# Minibinder design against an Lrp/AsnC family regulator

The target was an Lrp/AsnC family transcriptional regulator from Alphaproteobacteria, possibly a single domain of it.

Target sequence: MDDFDKALLRLVQRDARLTHDALAEKVSLSPSAVRRRLKVLRESGVIERDVSLLDPSALGVTVIVQVRFDKESHDTYRAFKQQMLSLPQIVQCYSVTGDVDFILVGHFPSLEAYDLFVEEHLLSNDALARSTTNVVTGRIKFETAVPV

Starting binder: MTVEEVEEIIEQYNERLFDRGIRRYKVRESKSKKKYAVFFYAPDPDDPDNPDNPVLVVVFREREDLLEFLERLARR

Folding the sequences together gives this model.
Amino acid sequence: MDDFDKALLRLVQRDARLTHDALAEKVSLSPSAVRRRLKVLRESGVIERDVSLLDPSALGVTVIVQVRFDKESHDTYRAFKQQMLSLPQIVQCYSVTGDVDFILVGHFPSLEAYDLFVEEHLLSNDALARSTTNVVTGRIKFETAVPV
Amino acid sequence: MTVEEVEEIIEQYNERLFDRGIRRYKVRESKSKKKYAVFFYAPDPDDPDNPDNPVLVVVFREREDLLEFLERLARR
């Protein structure tokens, strides 16, 4: 990945609607060169997806959940991961080092909907030893762009 | 442990929870009676007409886990 590719990535990760002509002007390439380079970057998976980002505060509530299980087992962790992948309200799930096993970010239409999630997926999960939930009260910084 | 025992523990912290803006709590017990969830509620400063805004949830098995959570919450 060269300096032209990096310049393209810096631009497209902040505005994927930029045309090949606009990108070409900004990075001093031809539009056809831009098109070819972006094609390679998408096919290789360096550019994973193009999506619109929504403001979730207008659509409901966000929670951050820490989860710890009694014992580490492949079956317990795999079952939990599959369950979290299947739930559209769970928008991020991280396996982490340290005193907890997973950190989740969830978005729910209401806190009543989150109450049901706690009962159905946390309280009733016999392998889960402990969880704590913090309700997000402010999104001070949210950045999807990475330093390139 | 029982729901009543969970409530008795929380009540030892009532003044400190009130100081943190928490006004109500709800206790749920798992079907197996081995785990408990406590939902803590405070008024939403951006919607003061909604007094039932959950702000914290803890799920735990042992009274020691609840006490540890409450001590950390009450301390700061």

All structures and binding outcomes here were computed by a prediction model, and none was measured experimentally.

## The third strand and its surroundings

Round 1 made F60R+F69L, which the model said left the interface with the target intact. F60, on the binder's third strand, had only grazed target A129. The arginine hydrogen-bonded to target T132 and the backbone of S131, but also lay against the like-charged target R130. In the binder's second helix, L69 lost the contact F69 had made with target T132. Gains and losses may have cancelled, and the starting design remained the parent sequence.

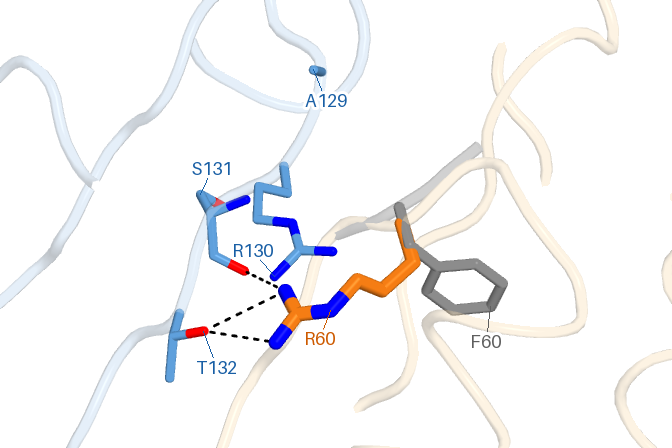
F60R beside target A129, R130, S131 and T132, with the old side chain in gray, the new one in orange and target residues in blue. In every panel, a dashed line is a polar contact in that particular model; the text follows the consensus of the predictions, so the two can differ.

Round 2 tested K35N, and the variant was predicted to bind no differently. From a binder loop, K35 had hydrogen-bonded to the backbone of target L122, L123, N125 and L128, where a helix ends. The shorter asparagine still reached L123 and N125, and binder S32 gained a hydrogen bond to target D126. A neutral donor apparently served well enough here, but the edit was not kept.

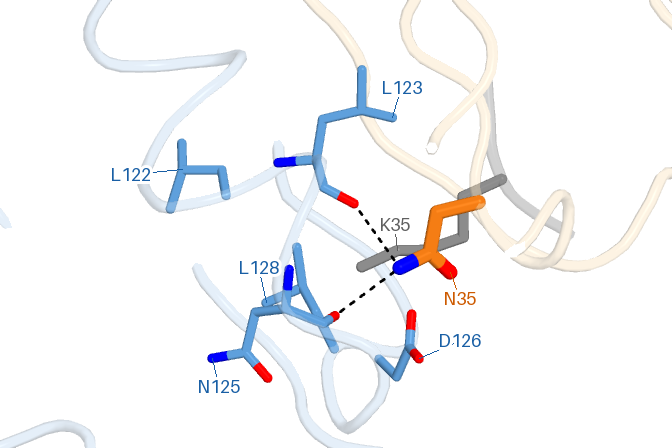
K35N with target L122, L123, N125, D126 and L128.

In round 3, the binder bearing L56S was modelled to engage the target as tightly as the parent sequence did. L56, on the third strand, had only brushed target T133 and N134, so there was probably little to lose. Serine added a hydrogen bond to the T133 backbone, while the backbone bond between binder V55 and target V135 disappeared. Leucine stayed.

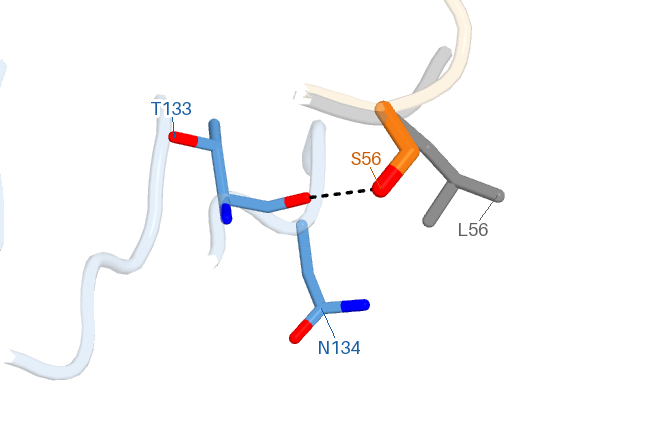
L56S with target T133 and N134.

Upon F39V+F69N in round 4, the complex was predicted to form as readily as before. F39, on the binder's second strand, had rested against target D115 and V118, whereas valine scarcely reached D115. N69 replaced ring packing on target T132 with a hydrogen bond, and the salt bridge from binder K26 to target D115 was lost. Neither ring seemed essential in this design, although both were retained.

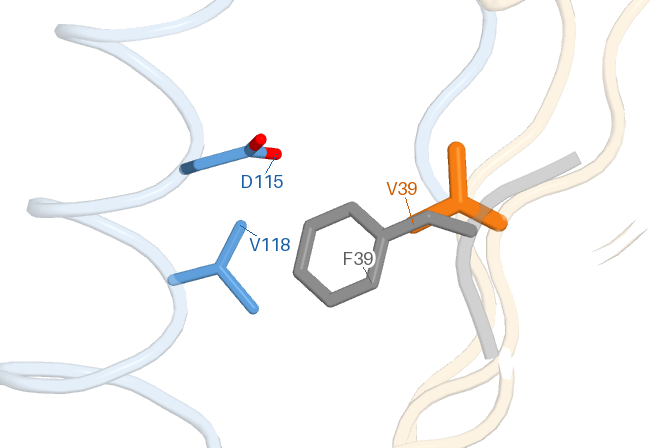
F39V with target D115 and V118.

## The loop before the third strand, and position 58

Round 5 introduced P54M, which seemed to enhance predicted affinity greatly. Proline, in the loop leading into the binder's third strand, had touched only target L111. Methionine lay against both L111 and D115, a turn apart on the target helix. Its long, flexible, nonpolar side chain probably covered surface that the compact proline ring could not reach, and removing proline may also have relaxed the loop. This variant became the parent sequence.

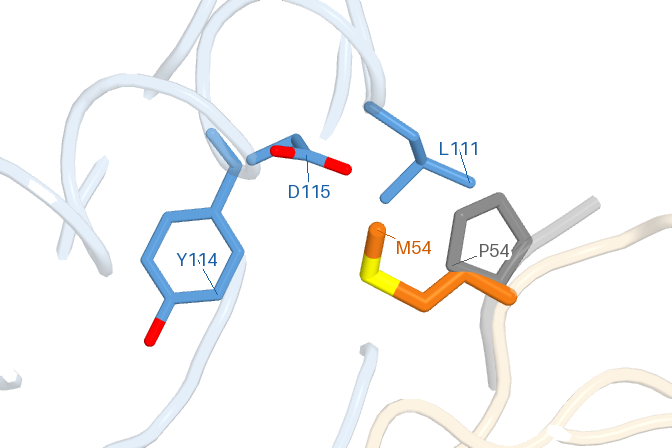
P54M with target L111, Y114 and D115.

Round 6 tried V58A, and the model said it weakened the interface. V58, on the third strand, had made only glancing contact with target S131 and T132, and alanine kept just the touch on S131. The larger losses were elsewhere: binder V59 left target L122, and binder D65 lost its salt bridge to target R68 and its packing on R130. A β-branched residue favors strand geometry, so valine may have been holding these neighbors in position. The edit was dropped.

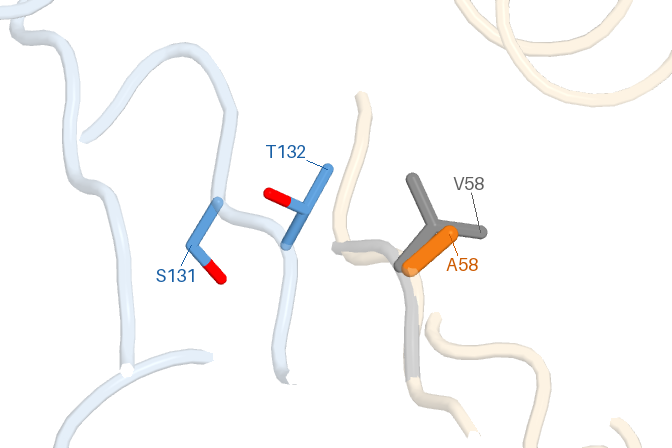
V58A with target S131 and T132.

For the P51S+V58I variant of round 7, the interface was predicted to bind better. Binder loop position 51 made no lasting target contact as either residue. I58 kept the β-branch and, being slightly longer, settled against target T132. Binder M54 also reached target Y114, while binder D52 came near the like-charged target E112. Isoleucine offered the more direct explanation, but serine could have helped by reshaping the loop, and neither edit was tested alone. Both entered the parent sequence.

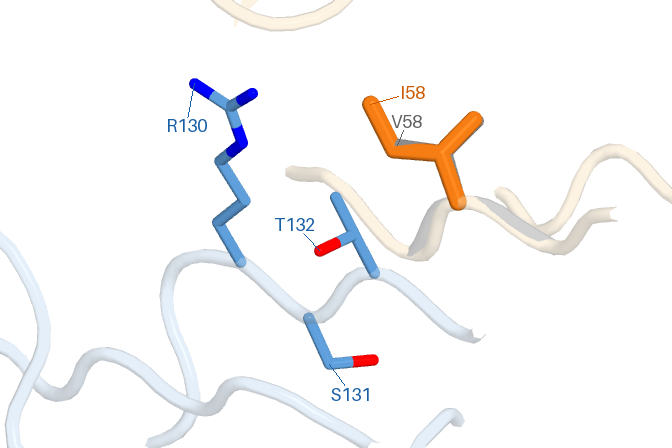
V58I with target R130, S131 and T132.

## The end of the third strand and the following loop

In round 8, the binder bearing R61K was expected to engage the target as tightly as the parent sequence did. R61, just past the third strand, had formed a salt bridge with target D70, a hydrogen bond to the D126 backbone and a main-chain bond with A129. Lysine preserved all of these and also leaned on A129, suggesting that either long, positive side chain suited the site. Arginine was left in place.

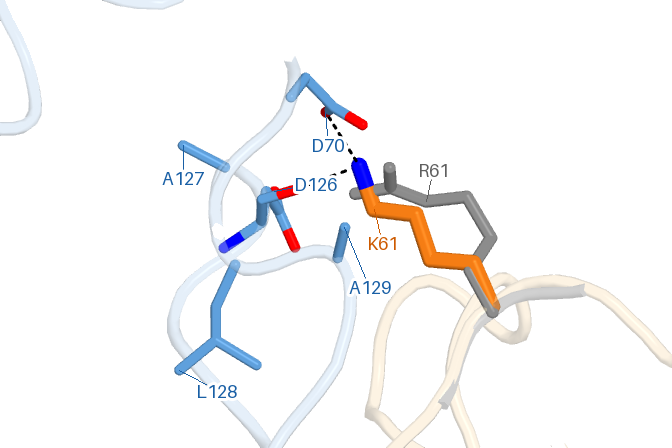
R61K with target D70, D126, A127, L128 and A129.

Upon F39Y+V59A in round 9, the modelled complex formed less readily. Y39 kept the ring's contacts with target D115 and V118 and added a hydrogen bond to D115. A59 maintained the backbone pairing with target S131 but gave up valine's packing against target L122, L123 and L128. Binder R28 and K35 also lost contacts with L123. Uncovering this leucine cluster was the likelier cause, though the edits were not separated. Neither was kept.

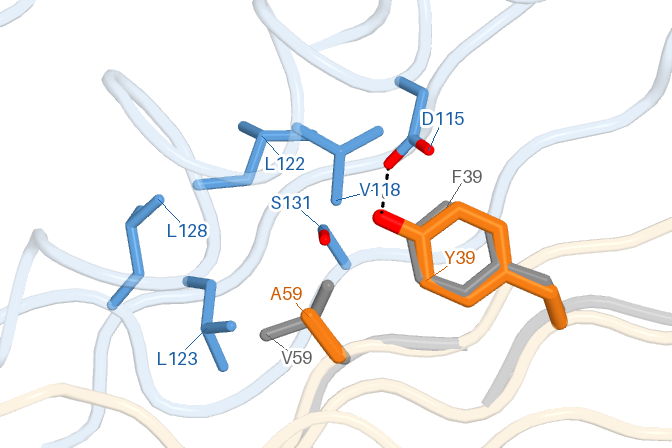
V59A and F39Y with target D115, V118, L122, L123, L128 and S131.

Round 10 combined F60G+R61M, which appeared to diminish computed affinity. Glycine, like F60, only skimmed target A129 and R130, but its flexibility may have loosened the strand. M61 lay against target A129 and kept the main-chain bond there, yet its uncharged side chain lost the salt bridge to D70 and the hydrogen bond to D126. Either edit could have contributed, and both were discarded.

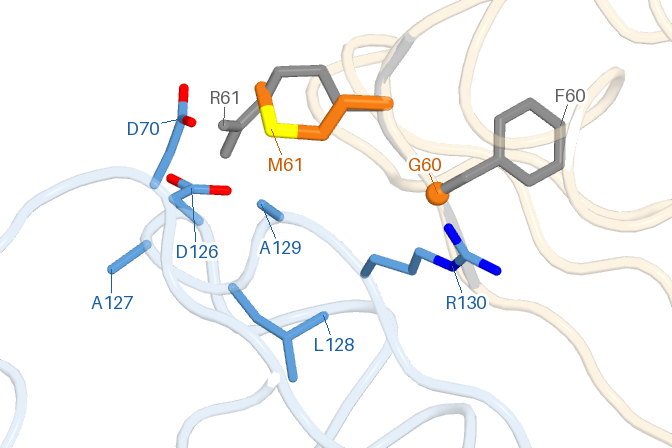
R61M and F60G with target D70, D126, A127, L128 and A129.

Round 11 made R61L+F69V, and the model said the pair weakened the interface. L61 retained only the main-chain bond with target A129. V69 fell short of the packing F69 had made on target T132, and binder K35 lost hydrogen bonds to the backbone of target L122 and L123. Other replacements of F69 had been tolerated in paired edits on an earlier parent, so the missing charge at 61 was the stronger suspect, though it was never removed on its own. The parent sequence stood.

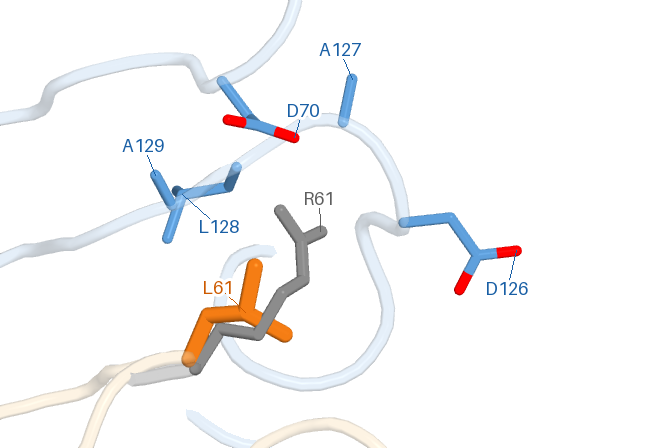
R61L with target D70, D126, A127, L128 and A129.

## Positions 54 to 56 and the helix face

For the M54P variant of round 12, the interface was predicted to bind far worse. The restored proline touched only target L111, abandoning Y114 and D115, and a new contact between binder N53 and L111 evidently did not compensate. Because S51 and I58 were still present, this reversal showed that the modelled benefit of methionine over proline held in the newer design too. M54 stayed.

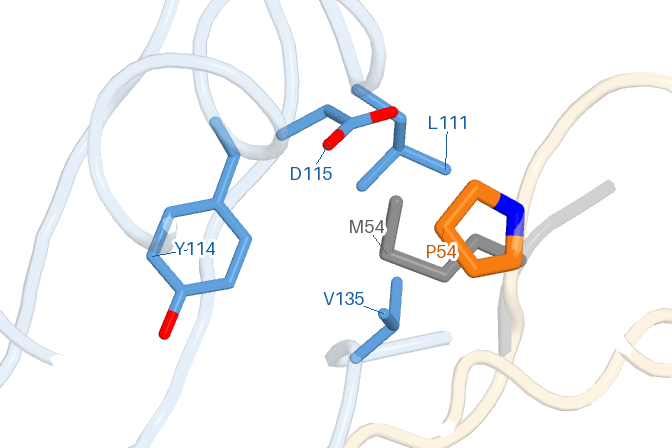
M54P with target L111, Y114, D115 and V135.

In round 13, the binder bearing V55L was computed to engage the target as tightly as the parent sequence did. At the start of the third strand, both residues made the same backbone hydrogen bond with target V135. That bond does not involve the side chain, which probably explains the indifference. Valine was retained.

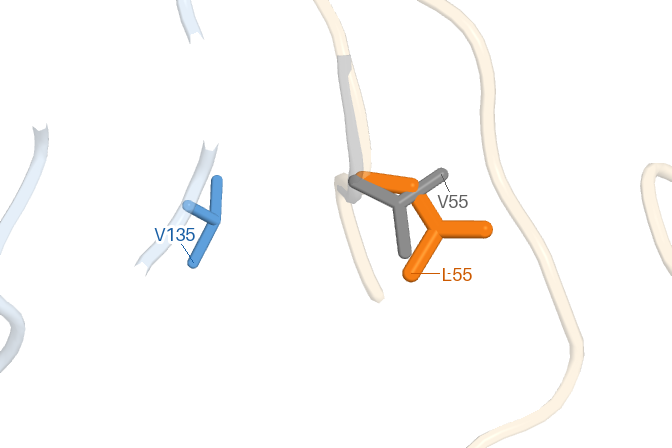
V55L with target V135.

Upon V55L+L56Y in round 14, the complex was expected to form as readily as before. L55 again held the backbone bond to target V135. L56 rested on target N134 in this parent, whereas tyrosine only grazed T133 and N134. Binder M54 gained contact with V135, and binder D52 moved away from target E112. These shifts brought no clear net gain, and the pair was not adopted.

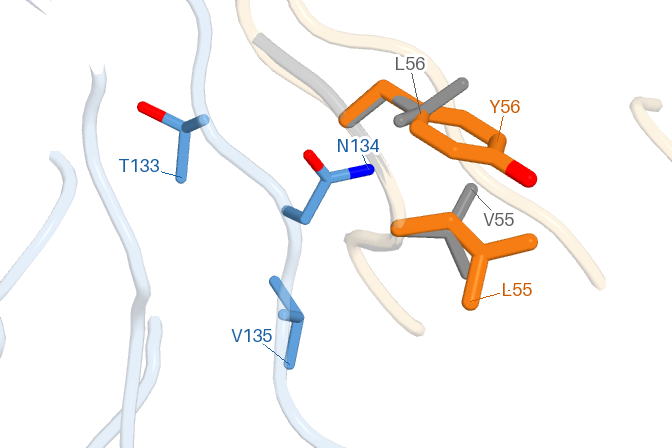
V55L+L56Y with target T133, N134 and V135.

Round 15 paired V55L+R61K, which seemed to leave predicted affinity intact. L55 preserved the pairing with target V135. K61 kept arginine's bonds to target D70, D126 and A129 and added packing against D70 and A129. Edits that had been neutral separately were also neutral together, and the parent sequence was unchanged.

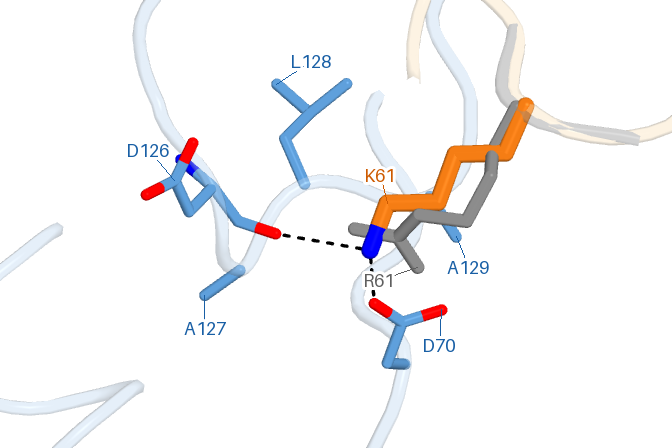
R61K with target D70, D126, A127, L128 and A129.

Round 16 tested L56Y alone, and the model said it left the interface as strong as before. Tyrosine again traded leucine's packing on target N134 for a light touch on T133 and N134. With serine also tolerated earlier, position 56 appeared to depend little on size or polarity. The edit was not carried forward.

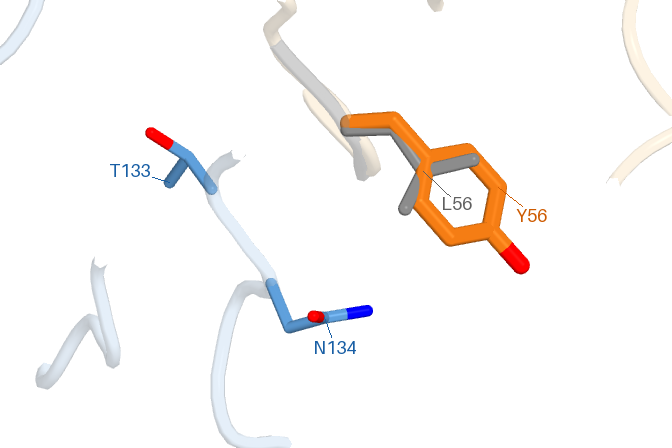
L56Y with target T133 and N134.

For the R28K+M54Y variant of round 17, the interface was predicted to bind worse. R28, on the binder's first strand, had formed salt bridges with target D115 and E119 and lain against L123, but lysine kept only the bridge to E119. Y54 contacted target V135 in place of L111, Y114 and D115, perhaps because a rigid ring could not follow the helix surface as methionine had. Both edits gave up contacts with the same helix, so the loss could not be assigned to either. Both were dropped.

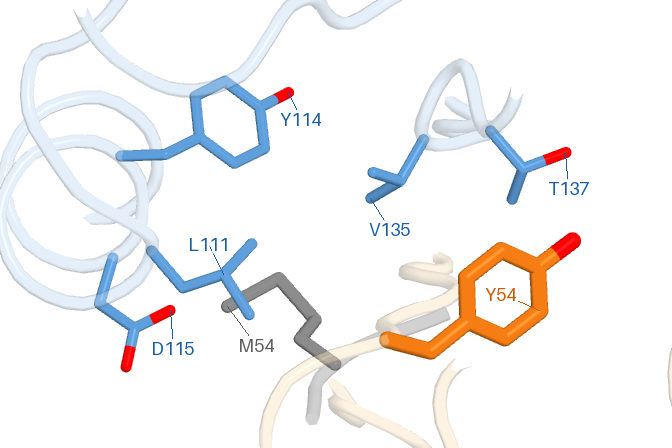
M54Y with target L111, Y114, D115, V135 and T137.

## The whole complex

The best design was the round 7 sequence, carrying P51S+P54M+V58I. It was predicted to bind far better than the starting design, and its interface was modelled with confidence.

Final binder: MTVEEVEEIIEQYNERLFDRGIRRYKVRESKSKKKYAVFFYAPDPDDPDNSDNMVLVIVFREREDLLEFLERLARR

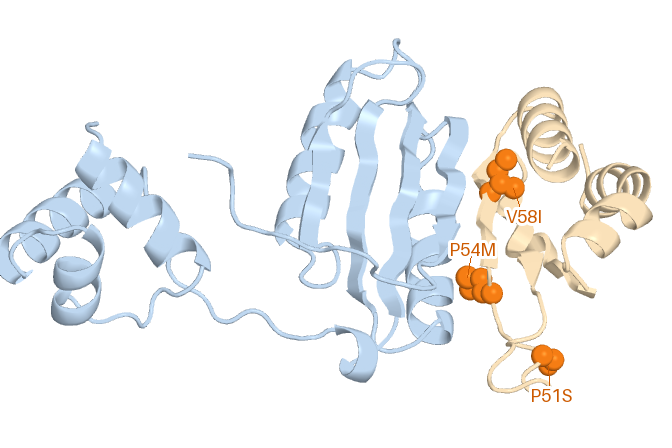
The final complex, with the target in pale blue, the binder in pale orange and side chains that differ from the start as orange spheres.

## What the target wants from a binder

The predictions favor a binder strand that pairs with the target's edge strand, through the backbones of binder 55, 57 and 59 against target V135, T133 and S131, while nonpolar side chains cover the adjacent helix. The best-supported choice is methionine at binder 54, lying across target L111, Y114 and D115. Position 58 appears to suit a β-branched residue such as isoleucine beside target T132. Position 59 probably needs enough nonpolar bulk to meet target L122, L123 and L128.

Around that core, the models favor arginine or lysine at binder 61 for target D70 and the D126 backbone. The best design also sets binder K26 and R28 against the acidic target D115 and E119, and binder D65 and E68 against the basic patch of target R68 and R130, although these pairings were not tested in isolation. Binder positions 35, 55 and 56 tolerated the substitutions tried.

The predictions argue most strongly against proline at binder 54, and plainly against alanine at 58. On the less certain evidence of paired edits, they also disfavor alanine at 59, glycine at 60, a nonpolar residue at 61, and lysine at 28 together with tyrosine at 54.